# Nanobody substitutions against a bacterial DUF4180 domain-containing protein

The target was a bacterial DUF4180 domain-containing protein.

Target sequence: MPDHPAPATPMPGVLLCEADGPPVRTERDALDLIGDAWYHRAHFVAIPAGRLHEDFWRLSTRVAGEIIQKFANYRIKVAVIGDISEYVASSGALRDWVREANRGDELWFLPDLEALRARLTDEPAATNL

Starting nanobody, numbered sequentially: EVQVVESGGGLVQPGGSLRLSCAASGFSTSFSSVDIGWYRQAPGNQHERVAIIYSSGSTYYPDSVKGRFTISRDNAKNTGYLQMNSLKSEDTAVYYCATGEFRSRNDPKVYWGQGTQVTVSS

Backbone model:
């Protein structure tokens, strides 16, 4: 019987990626995290912004699009967690993309895990718990 | 009730090959929508993912087995396979098949077999 940790997490069904992991840049990096989500029975992956390779934030590299499309293909939703203000300040295209993504339900850019918890509980006017 | 049964383990010499099978049944949806993974555990170690084949056909292997192990599936037989070549003593472990319908659901489920022993003995 495999013993996989199902630690008490603040958000059931969400894989909280370690800040201290390899940079996420390629399809293989995405597939690794998708495999982790699969193992932990998660349909949502929270990725610290610092785990994403610098090329993710430069839209012309297509890294962001390819990574996000891979998660979407496996029906895993993504939340990027952390302060991205420097990136969005330097690129209007990135700022617009982040805004549009946050209007949907597949990819969110959120400042912290409390914001993610609030968004997942679907509280109408309340802040997170 | 979903059931998963591994077979094909055994004793081999270093450099040898084995083919593991993973027979699954009882899924409420088509087996073609199911993902199949192989994990292993040696005594005193945590589980290690050694291969996944996703319902899309995409595959993943960690560096420790890449180029030596090949995962495949036969959806008509509800069966996954792991071809293990160039086996090394460090591949000695109990190998587990895991299957699941990994969809956007509240509670995606993964079903595990009982495991099959692979021993690579020099």
């Amino acid at each position: 019987m495999p013993d996989h940790p199902a630690p008490a997490t603040p958000m059931p069904g969400v894989l909280l990626c370690e800040a201290d992991g390899p940079p996420v840049r390629t399809e293989r990096d995405a597939l690794d995290l998708i495999g982790d989500a699969w193992y932990h029975r998660a349909h949502f992956v929270a990725i610290p912004a610092g785990r994403l390779h610098e090329d993710f934030w430069r839209l012309s590299t297509r890294v962001a699009g390819e990574i996000i499309q891979k998660f979407a293909n496996y029906r895993i939703k993504v939340a990027v967690i952390g302060d991205i203000s420097e990136y969005v300040a330097s690129s209007g295209a990135l700022r617009d993309w982040v805004r549009e993504a946050n209007r949907g339900d597949e990819l969110w850019f959120l400042p912290d895990l409390e914001a993610l918890r609030a968004r997942l509980t679907d509280e109408p006017a309340a802040t997170n718990l | 009730e979903v059931q998963v049964v591994e077979s094909g383990g055994g004793l081999v010499q270093p450099g040898g090959s084995l083919r593991l099978s993973c027979a699954a049944s009882g899924f409420s949806t088509s087996f073609s929508s199911v993902d199949i993974g192989w994990y292993r555990q040696a005594p005193g170690n945590q589980h290690e993912r050694v291969a996944i084949i996703y319902s899309s056909g995409s595959t993943y292997y960690p560096d420790s087995v890449k180029g030596r192990f090949t995962i495949s599936r036969d959806n008509a037989k509800n069966t996954g396979y792991l071809q293990m070549n160039s086996l090394k003593s460090e591949d000695t472990a109990v190998y587990y098949c895991a299957t699941g319908e990994f969809r956007s659901r509240n509670d995606p489920k993964v079903y595990w077999g009982q495991g099959t022993q692979v021993t690579v003995s020099s």

All structures and effects on binding described here were computed rather than measured.

## Tyr54Asp, Tyr60Phe and Phe102Lys

Tyr54Asp and Tyr60Phe in the binder's CDR2 loop, with Phe102Lys in CDR3, weakened predicted binding. Two aromatic side chains became charged, but neither this candidate nor its parent, the starting design, could be placed reliably on the target, so no contacts explained the difference.

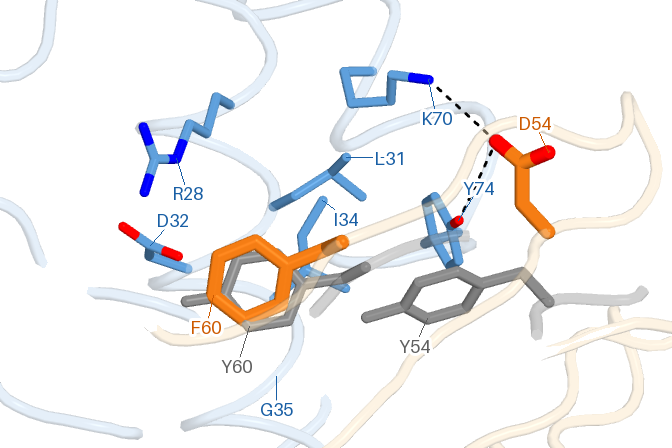
Tyr54Asp and Tyr60Phe (old side chains gray, new ones orange) near target Arg28, Leu31, Asp32 and Tyr74 (blue). Only one of the repeated predictions is pictured each time, with dashes for its possible hydrogen bonds; the discussion ignores those that don't recur across predictions.

## Asp35Asn and Tyr54Asn

Computed binding went down with Asp35Asn in CDR1 and Tyr54Asn. The binder lost a negative charge and an aromatic ring, and its placement remained uncertain.

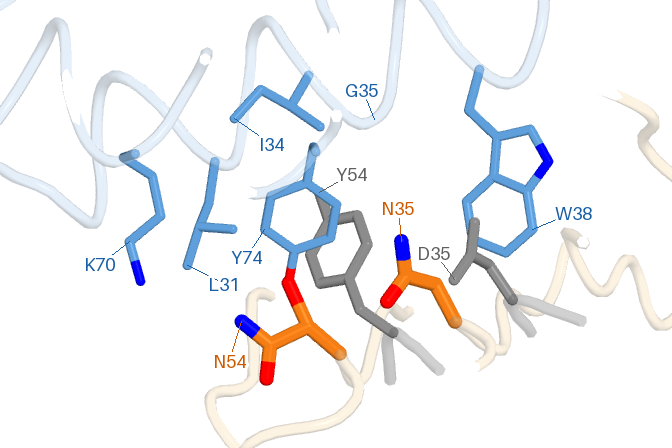
Tyr54Asn and Asp35Asn with target Leu31, Ile34, Trp38 and Tyr74.

## Tyr60Asp and Phe102Gly

The pair Tyr60Asp and Phe102Gly was disfavored by the calculation. Both substitutions removed aromatic surface, though no dependable model showed whether it had met the target.

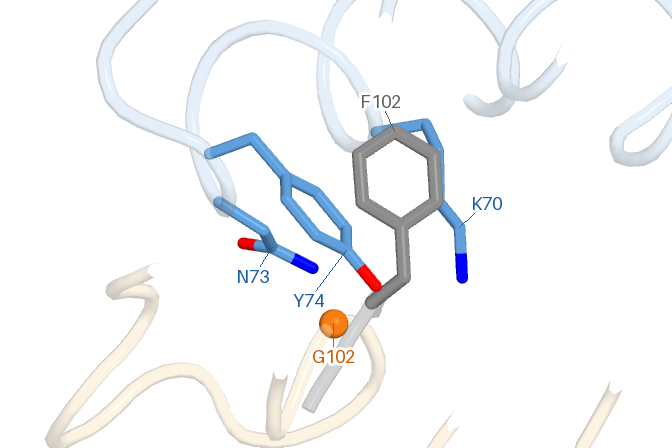
Phe102Gly near target Lys70, Asn73 and Tyr74, with the parent overlaid on the candidate.

## Phe102Ile and Pro108Leu

With Phe102Ile and Pro108Leu, predicted affinity decreased. These aliphatic replacements in CDR3 produced no well-defined complex to interpret.

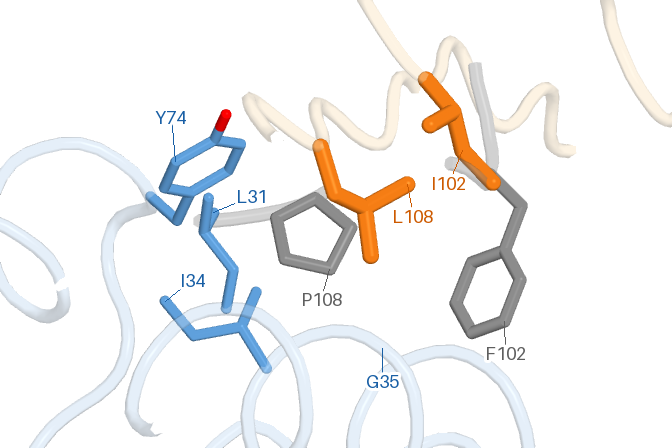
Phe102Ile and Pro108Leu near target Leu31, Ile34 and Tyr74, with the parent overlaid on the candidate.

## Phe102Ile and Val110Glu

Combining Phe102Ile with Val110Glu in CDR3 was expected to reduce affinity. The contacts again could not be resolved, and the starting design remained the parent.

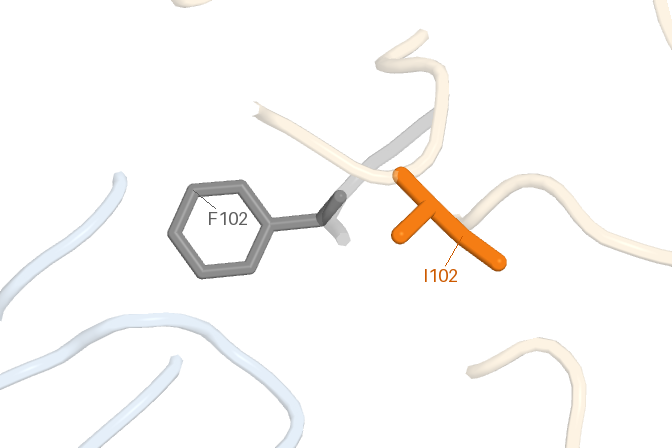
Phe102Ile, with the parent overlaid on the candidate.

## Ser58Asp, Phe102Arg and Pro108Ile

Ser58Asp in CDR2, with Phe102Arg and Pro108Ile in CDR3, made predicted binding far stronger, and this candidate became the parent.

The binder now adopted a defined orientation. Its Asp58 formed a salt bridge with target Lys70, hydrogen-bonded to target Tyr74 and rested against target Leu31. A carboxylate suits this helical site because it can pair with lysine while accepting a hydrogen bond from tyrosine, whereas serine offers no charge. Binder Ile108 lay against the target loop residues Arg41 and His43, while binder Arg102 only grazed target Tyr74 and Ile76. The contacts suggested roles for Asp58 and Ile108, but no substitution was tested alone.

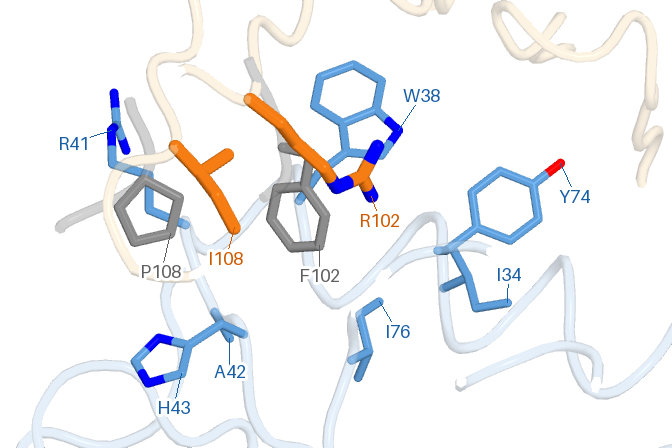
Phe102Arg and Pro108Ile with target Trp38, Arg41, His43, Tyr74 and Ile76.

## Tyr60Phe and Gly100Phe

Predicted affinity decreased sharply with Tyr60Phe and the CDR3 substitution Gly100Phe. In the parent, Tyr60 lay against target Arg28 and Asp32, and Gly100 brushed target Trp38. The candidate had no reliable orientation. Losing a hydroxyl beside charged residues may have mattered, as may fitting a ring where glycine had left little room.

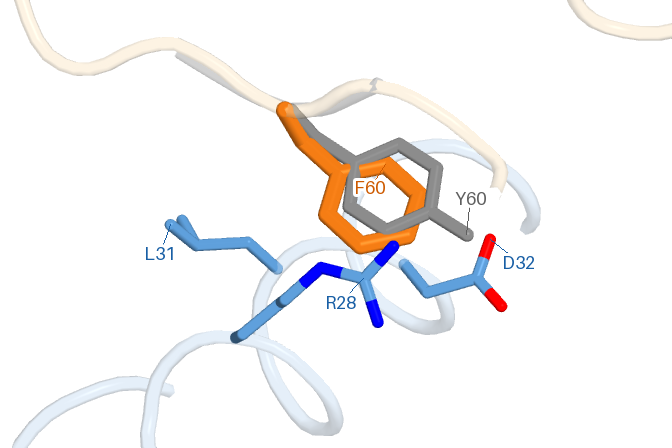
Tyr60Phe overlaid on the parent complex, with target Arg28, Leu31 and Asp32.

## Tyr54Ser, Ser56Gly and Gly100Lys

The calculation strongly disfavored Tyr54Ser, Ser56Gly and Gly100Lys together. The parent's Tyr54 had contacted target Leu31, Ile34 and Tyr74 and hydrogen-bonded to the backbone of target Leu31 and Gly35. Its CDR2 neighbor Ser56 had hydrogen-bonded to target Tyr74. The new contacts were uncertain, but serine probably could not fill the ring's space, glycine lacks a hydroxyl, and lysine may have crowded target Trp38.

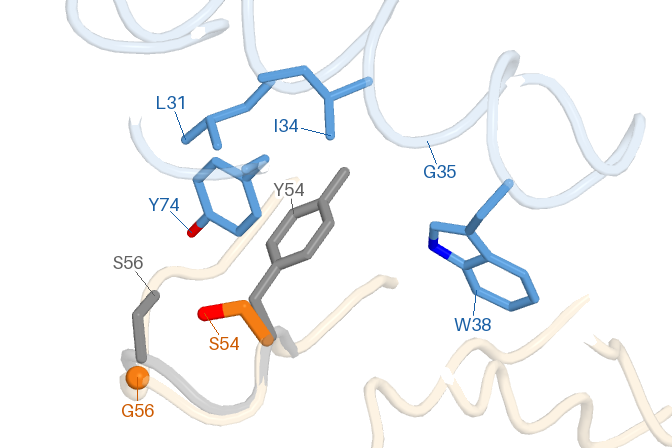
Tyr54Ser and Ser56Gly overlaid on the parent complex, with target Leu31, Ile34, Gly35 and Tyr74.

## Tyr54Leu, Gly100Leu and Arg105Tyr

With Tyr54Leu, Gly100Leu and Arg105Tyr, computed binding went down steeply, and the complex became poorly defined. In the parent's CDR3, Arg105 had formed a salt bridge with target Glu106 and a hydrogen bond to the backbone of target Arg75, despite lying against the like charges of target Arg75 and Lys77. Tyrosine could not keep that salt bridge. Leucine may also have been a poor substitute for a flat ring at position 54, or too bulky at position 100.

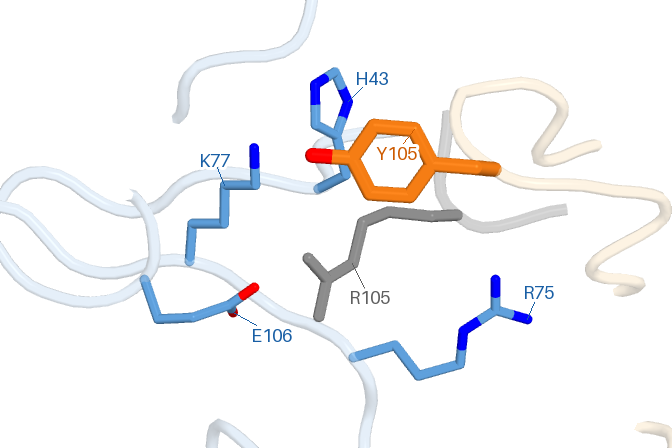
Arg105Tyr overlaid on the parent complex, with target His43, Arg75, Lys77 and Glu106.

## Asp58Ile and Arg105Gly

Asp58Ile and Arg105Gly were expected to reduce affinity greatly. The candidate could not be positioned with confidence. It lacked the charges that had paired with target Lys70 and Glu106, a loss that plausibly outweighed any relief of repulsion near target Arg75 and Lys77.

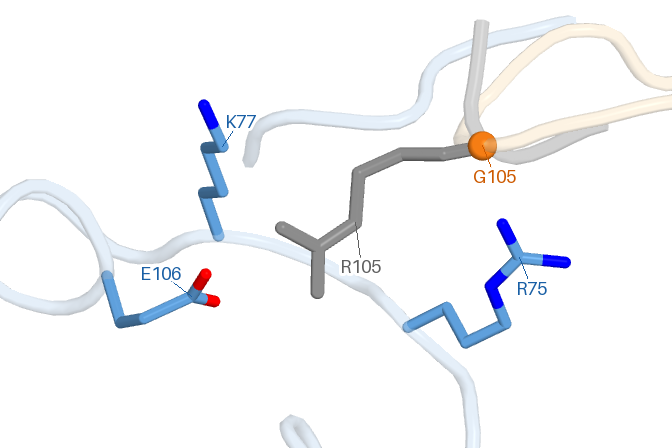
Arg105Gly overlaid on the parent complex, with target Arg75, Lys77 and Glu106.

## Arg102Met and Ile108Val

Arg102Met with Ile108Val gave much weaker predicted binding. Binder Met102 settled against target Trp38, Tyr74 and Ile76, making fuller contact than arginine had. The shorter Val108 touched target Trp38 and Arg41 but no longer His43. Packing was also lost between binder Asn106 and target His43, and between binder Val110 and target Arg41. A looser hold on this target loop may have cost more than methionine added.

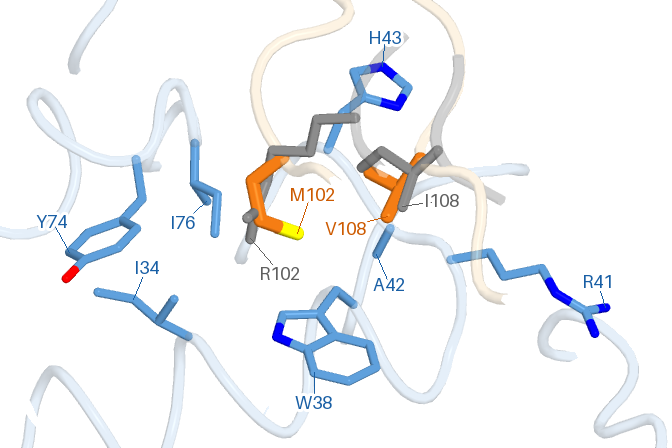
Arg102Met and Ile108Val with target Trp38, Arg41, His43, Tyr74 and Ile76.

## Tyr54Ser, Asp58Ser and Ile108Pro

Tyr54Ser, combined with the reversions Asp58Ser and Ile108Pro, caused a large decrease in predicted affinity. No trustworthy complex emerged. The substitutions removed the ring beside target Ile34, the charge facing target Lys70 and the isoleucine against target Arg41 and His43, so the cause could not be assigned to one site.

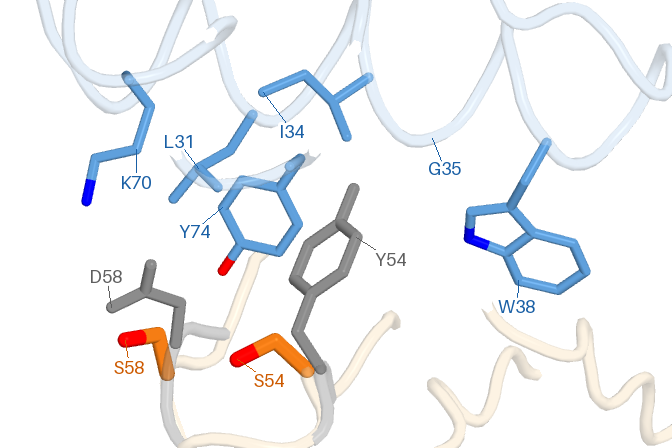
Tyr54Ser and Asp58Ser overlaid on the parent complex, with target Leu31, Ile34, Lys70 and Tyr74.

## Gly37Asn, Tyr60Leu and Val110Tyr

The candidate carrying Gly37Asn in CDR1, Tyr60Leu and Val110Tyr was heavily disfavored by the calculation, and its orientation was unresolved. In the parent, Gly37 had lightly touched target Trp38, and Val110 had sat against target Trp38 and Arg41. Enlarging both may have crowded the tryptophan, while leucine at position 60 removed the polar aromatic group beside target Arg28 and Asp32.

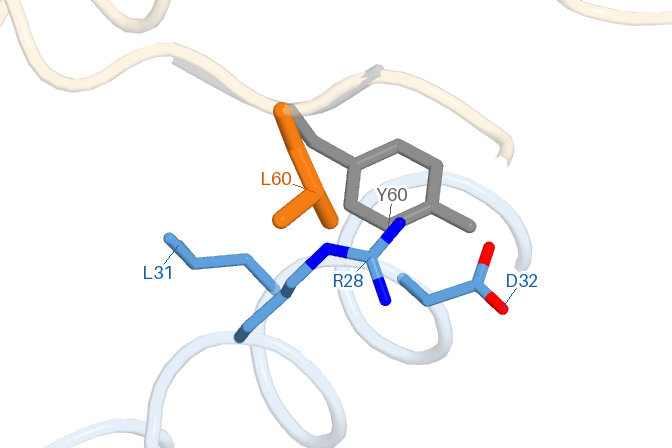
Tyr60Leu overlaid on the parent complex, with target Arg28, Leu31 and Asp32.

## Asn106Phe and Ile108Pro

After Asn106Phe and Ile108Pro in CDR3, computed binding went down markedly. Binder Asn106 had both hydrogen-bonded to and leaned on target His43, whereas phenylalanine only skimmed target His43 and Ala125. Pro108 kept the contact with target Arg41 but lost His43. Both changes thus loosened contact with the same histidine, and a new contact between binder Tyr96 and target Met1 apparently did not compensate.

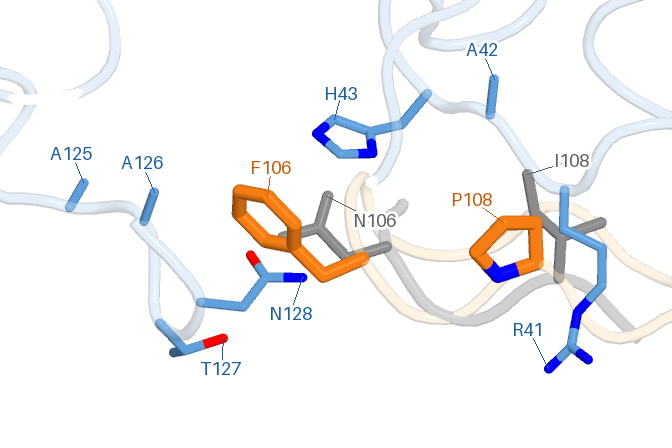
Ile108Pro and Asn106Phe with target Arg41, His43 and Ala125.

## Tyr54Val and Tyr61His

Tyr54Val and Tyr61His in CDR2 left predicted binding far weaker and the binder's placement in doubt. The parent's Tyr61 had hydrogen-bonded to target Arg28 through its own backbone, which histidine could in principle also do. Loss of the ring against target Leu31, Ile34 and Tyr74 therefore seemed the likelier cause, although it was not isolated.

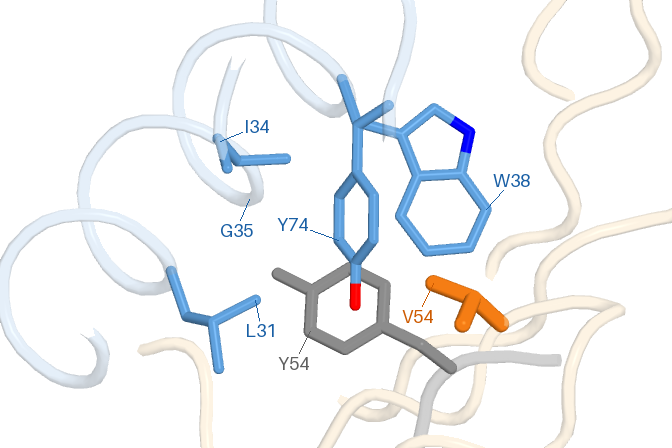
Tyr54Val with target Leu31, Ile34, Gly35 and Tyr74.

## Tyr54Phe and Lys109Gly

With Tyr54Phe and the CDR3 substitution Lys109Gly, predicted affinity increased, and this candidate became the parent.

Binder Phe54 stayed against target Leu31, Ile34 and Tyr74 but gave up tyrosine's hydrogen bonds to the target backbone. This suggested that the largely nonpolar patch needed the ring more than the hydroxyl. Neither lysine nor glycine at position 109 made a persistent target contact. Nearby, however, binder Arg102 gained a hydrogen bond to the backbone of target Arg75, and the backbone of binder Asn106 gained one to target His43, while Ile108 lost its contact with that histidine. Glycine may have let CDR3 settle differently, but the two substitutions' contributions could not be separated.

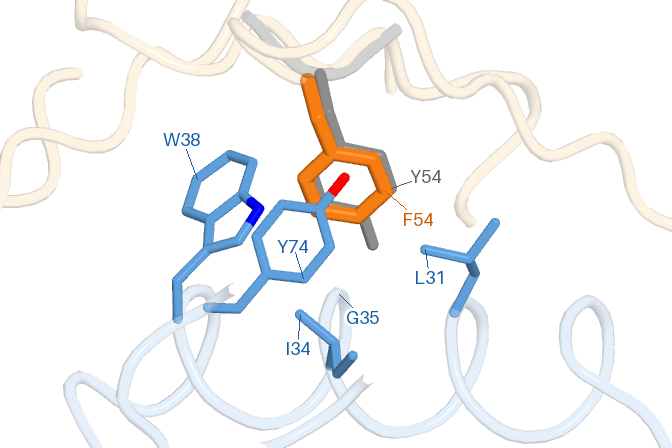
Tyr54Phe with target Leu31, Ile34, Gly35 and Tyr74.

## Asp58Leu, Tyr60Arg and Arg102Tyr

Asp58Leu, Tyr60Arg and Arg102Tyr were expected to reduce affinity severely, and gave no dependable model of the complex. Leucine could not reproduce the polar bonds from Asp58 to target Lys70 and Tyr74. The parent's Tyr60 had hydrogen-bonded to target Asp32, and arginine there may have been repelled by target Arg28. Replacing Arg102 also removed the side chain that had hydrogen-bonded to the backbone of target Tyr74 and Arg75.

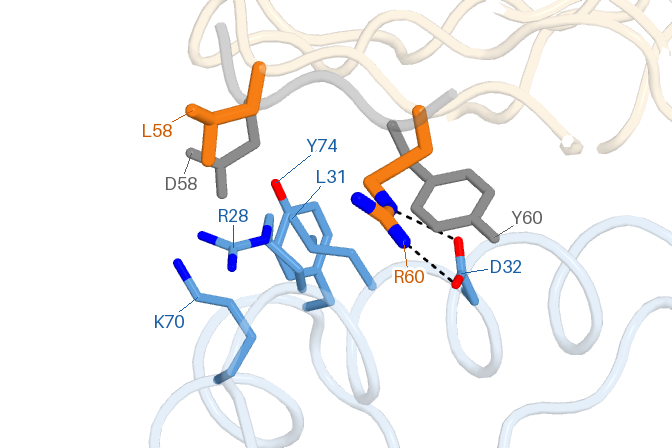
Tyr60Arg and Asp58Leu with target Arg28, Asp32, Lys70 and Tyr74.

## Final design and target preferences

The best design carried Tyr54Phe, Ser58Asp, Phe102Arg, Pro108Ile and Lys109Gly. Its interface was modelled with confidence, and its predicted binding was far stronger than that of the starting design.

Final sequence: EVQVVESGGGLVQPGGSLRLSCAASGFSTSFSSVDIGWYRQAPGNQHERVAIIFSSGDTYYPDSVKGRFTISRDNAKNTGYLQMNSLKSEDTAVYYCATGERRSRNDIGVYWGQGTQVTVSS

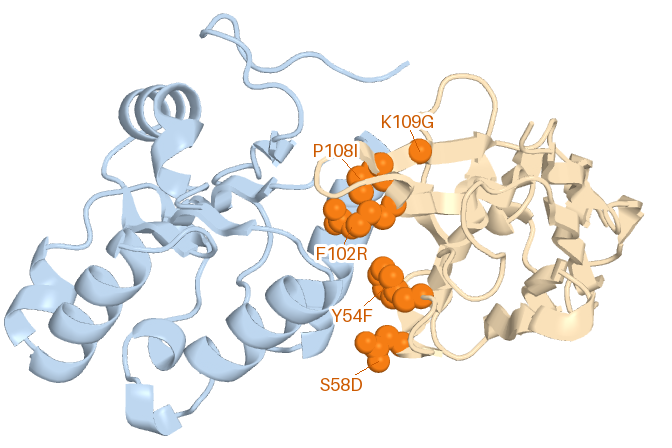
The final complex, with the target pale blue, the binder pale orange and side chains that differ from the start as orange spheres.

Against the target's helices, the predictions favored a CDR2 with an aromatic ring at position 54 for the Leu31, Ile34 and Tyr74 patch, a hydroxyl at 56 for Tyr74, a carboxylate at 58 for Lys70 and Tyr74, and tyrosine at 60 for Arg28 and Asp32. In CDR3 they favored arginine at 102 to bond with the target backbone, a small polar amide at 106 for target His43, and isoleucine at 108 and valine at 110 against target Trp38 and Arg41. The framework, which was never varied, added salt bridges from binder Arg49 to target Asp32 and Asp36, and from binder Asp63 to target Arg28.

The predictions disfavored candidates that removed the ring at binder position 54, neutralized 58, replaced Tyr60 or Arg105, enlarged 37, 100 or 110 beside target Trp38, or weakened the contact between Asn106 and target His43. Because every candidate combined substitutions, each of these preferences remained an inference.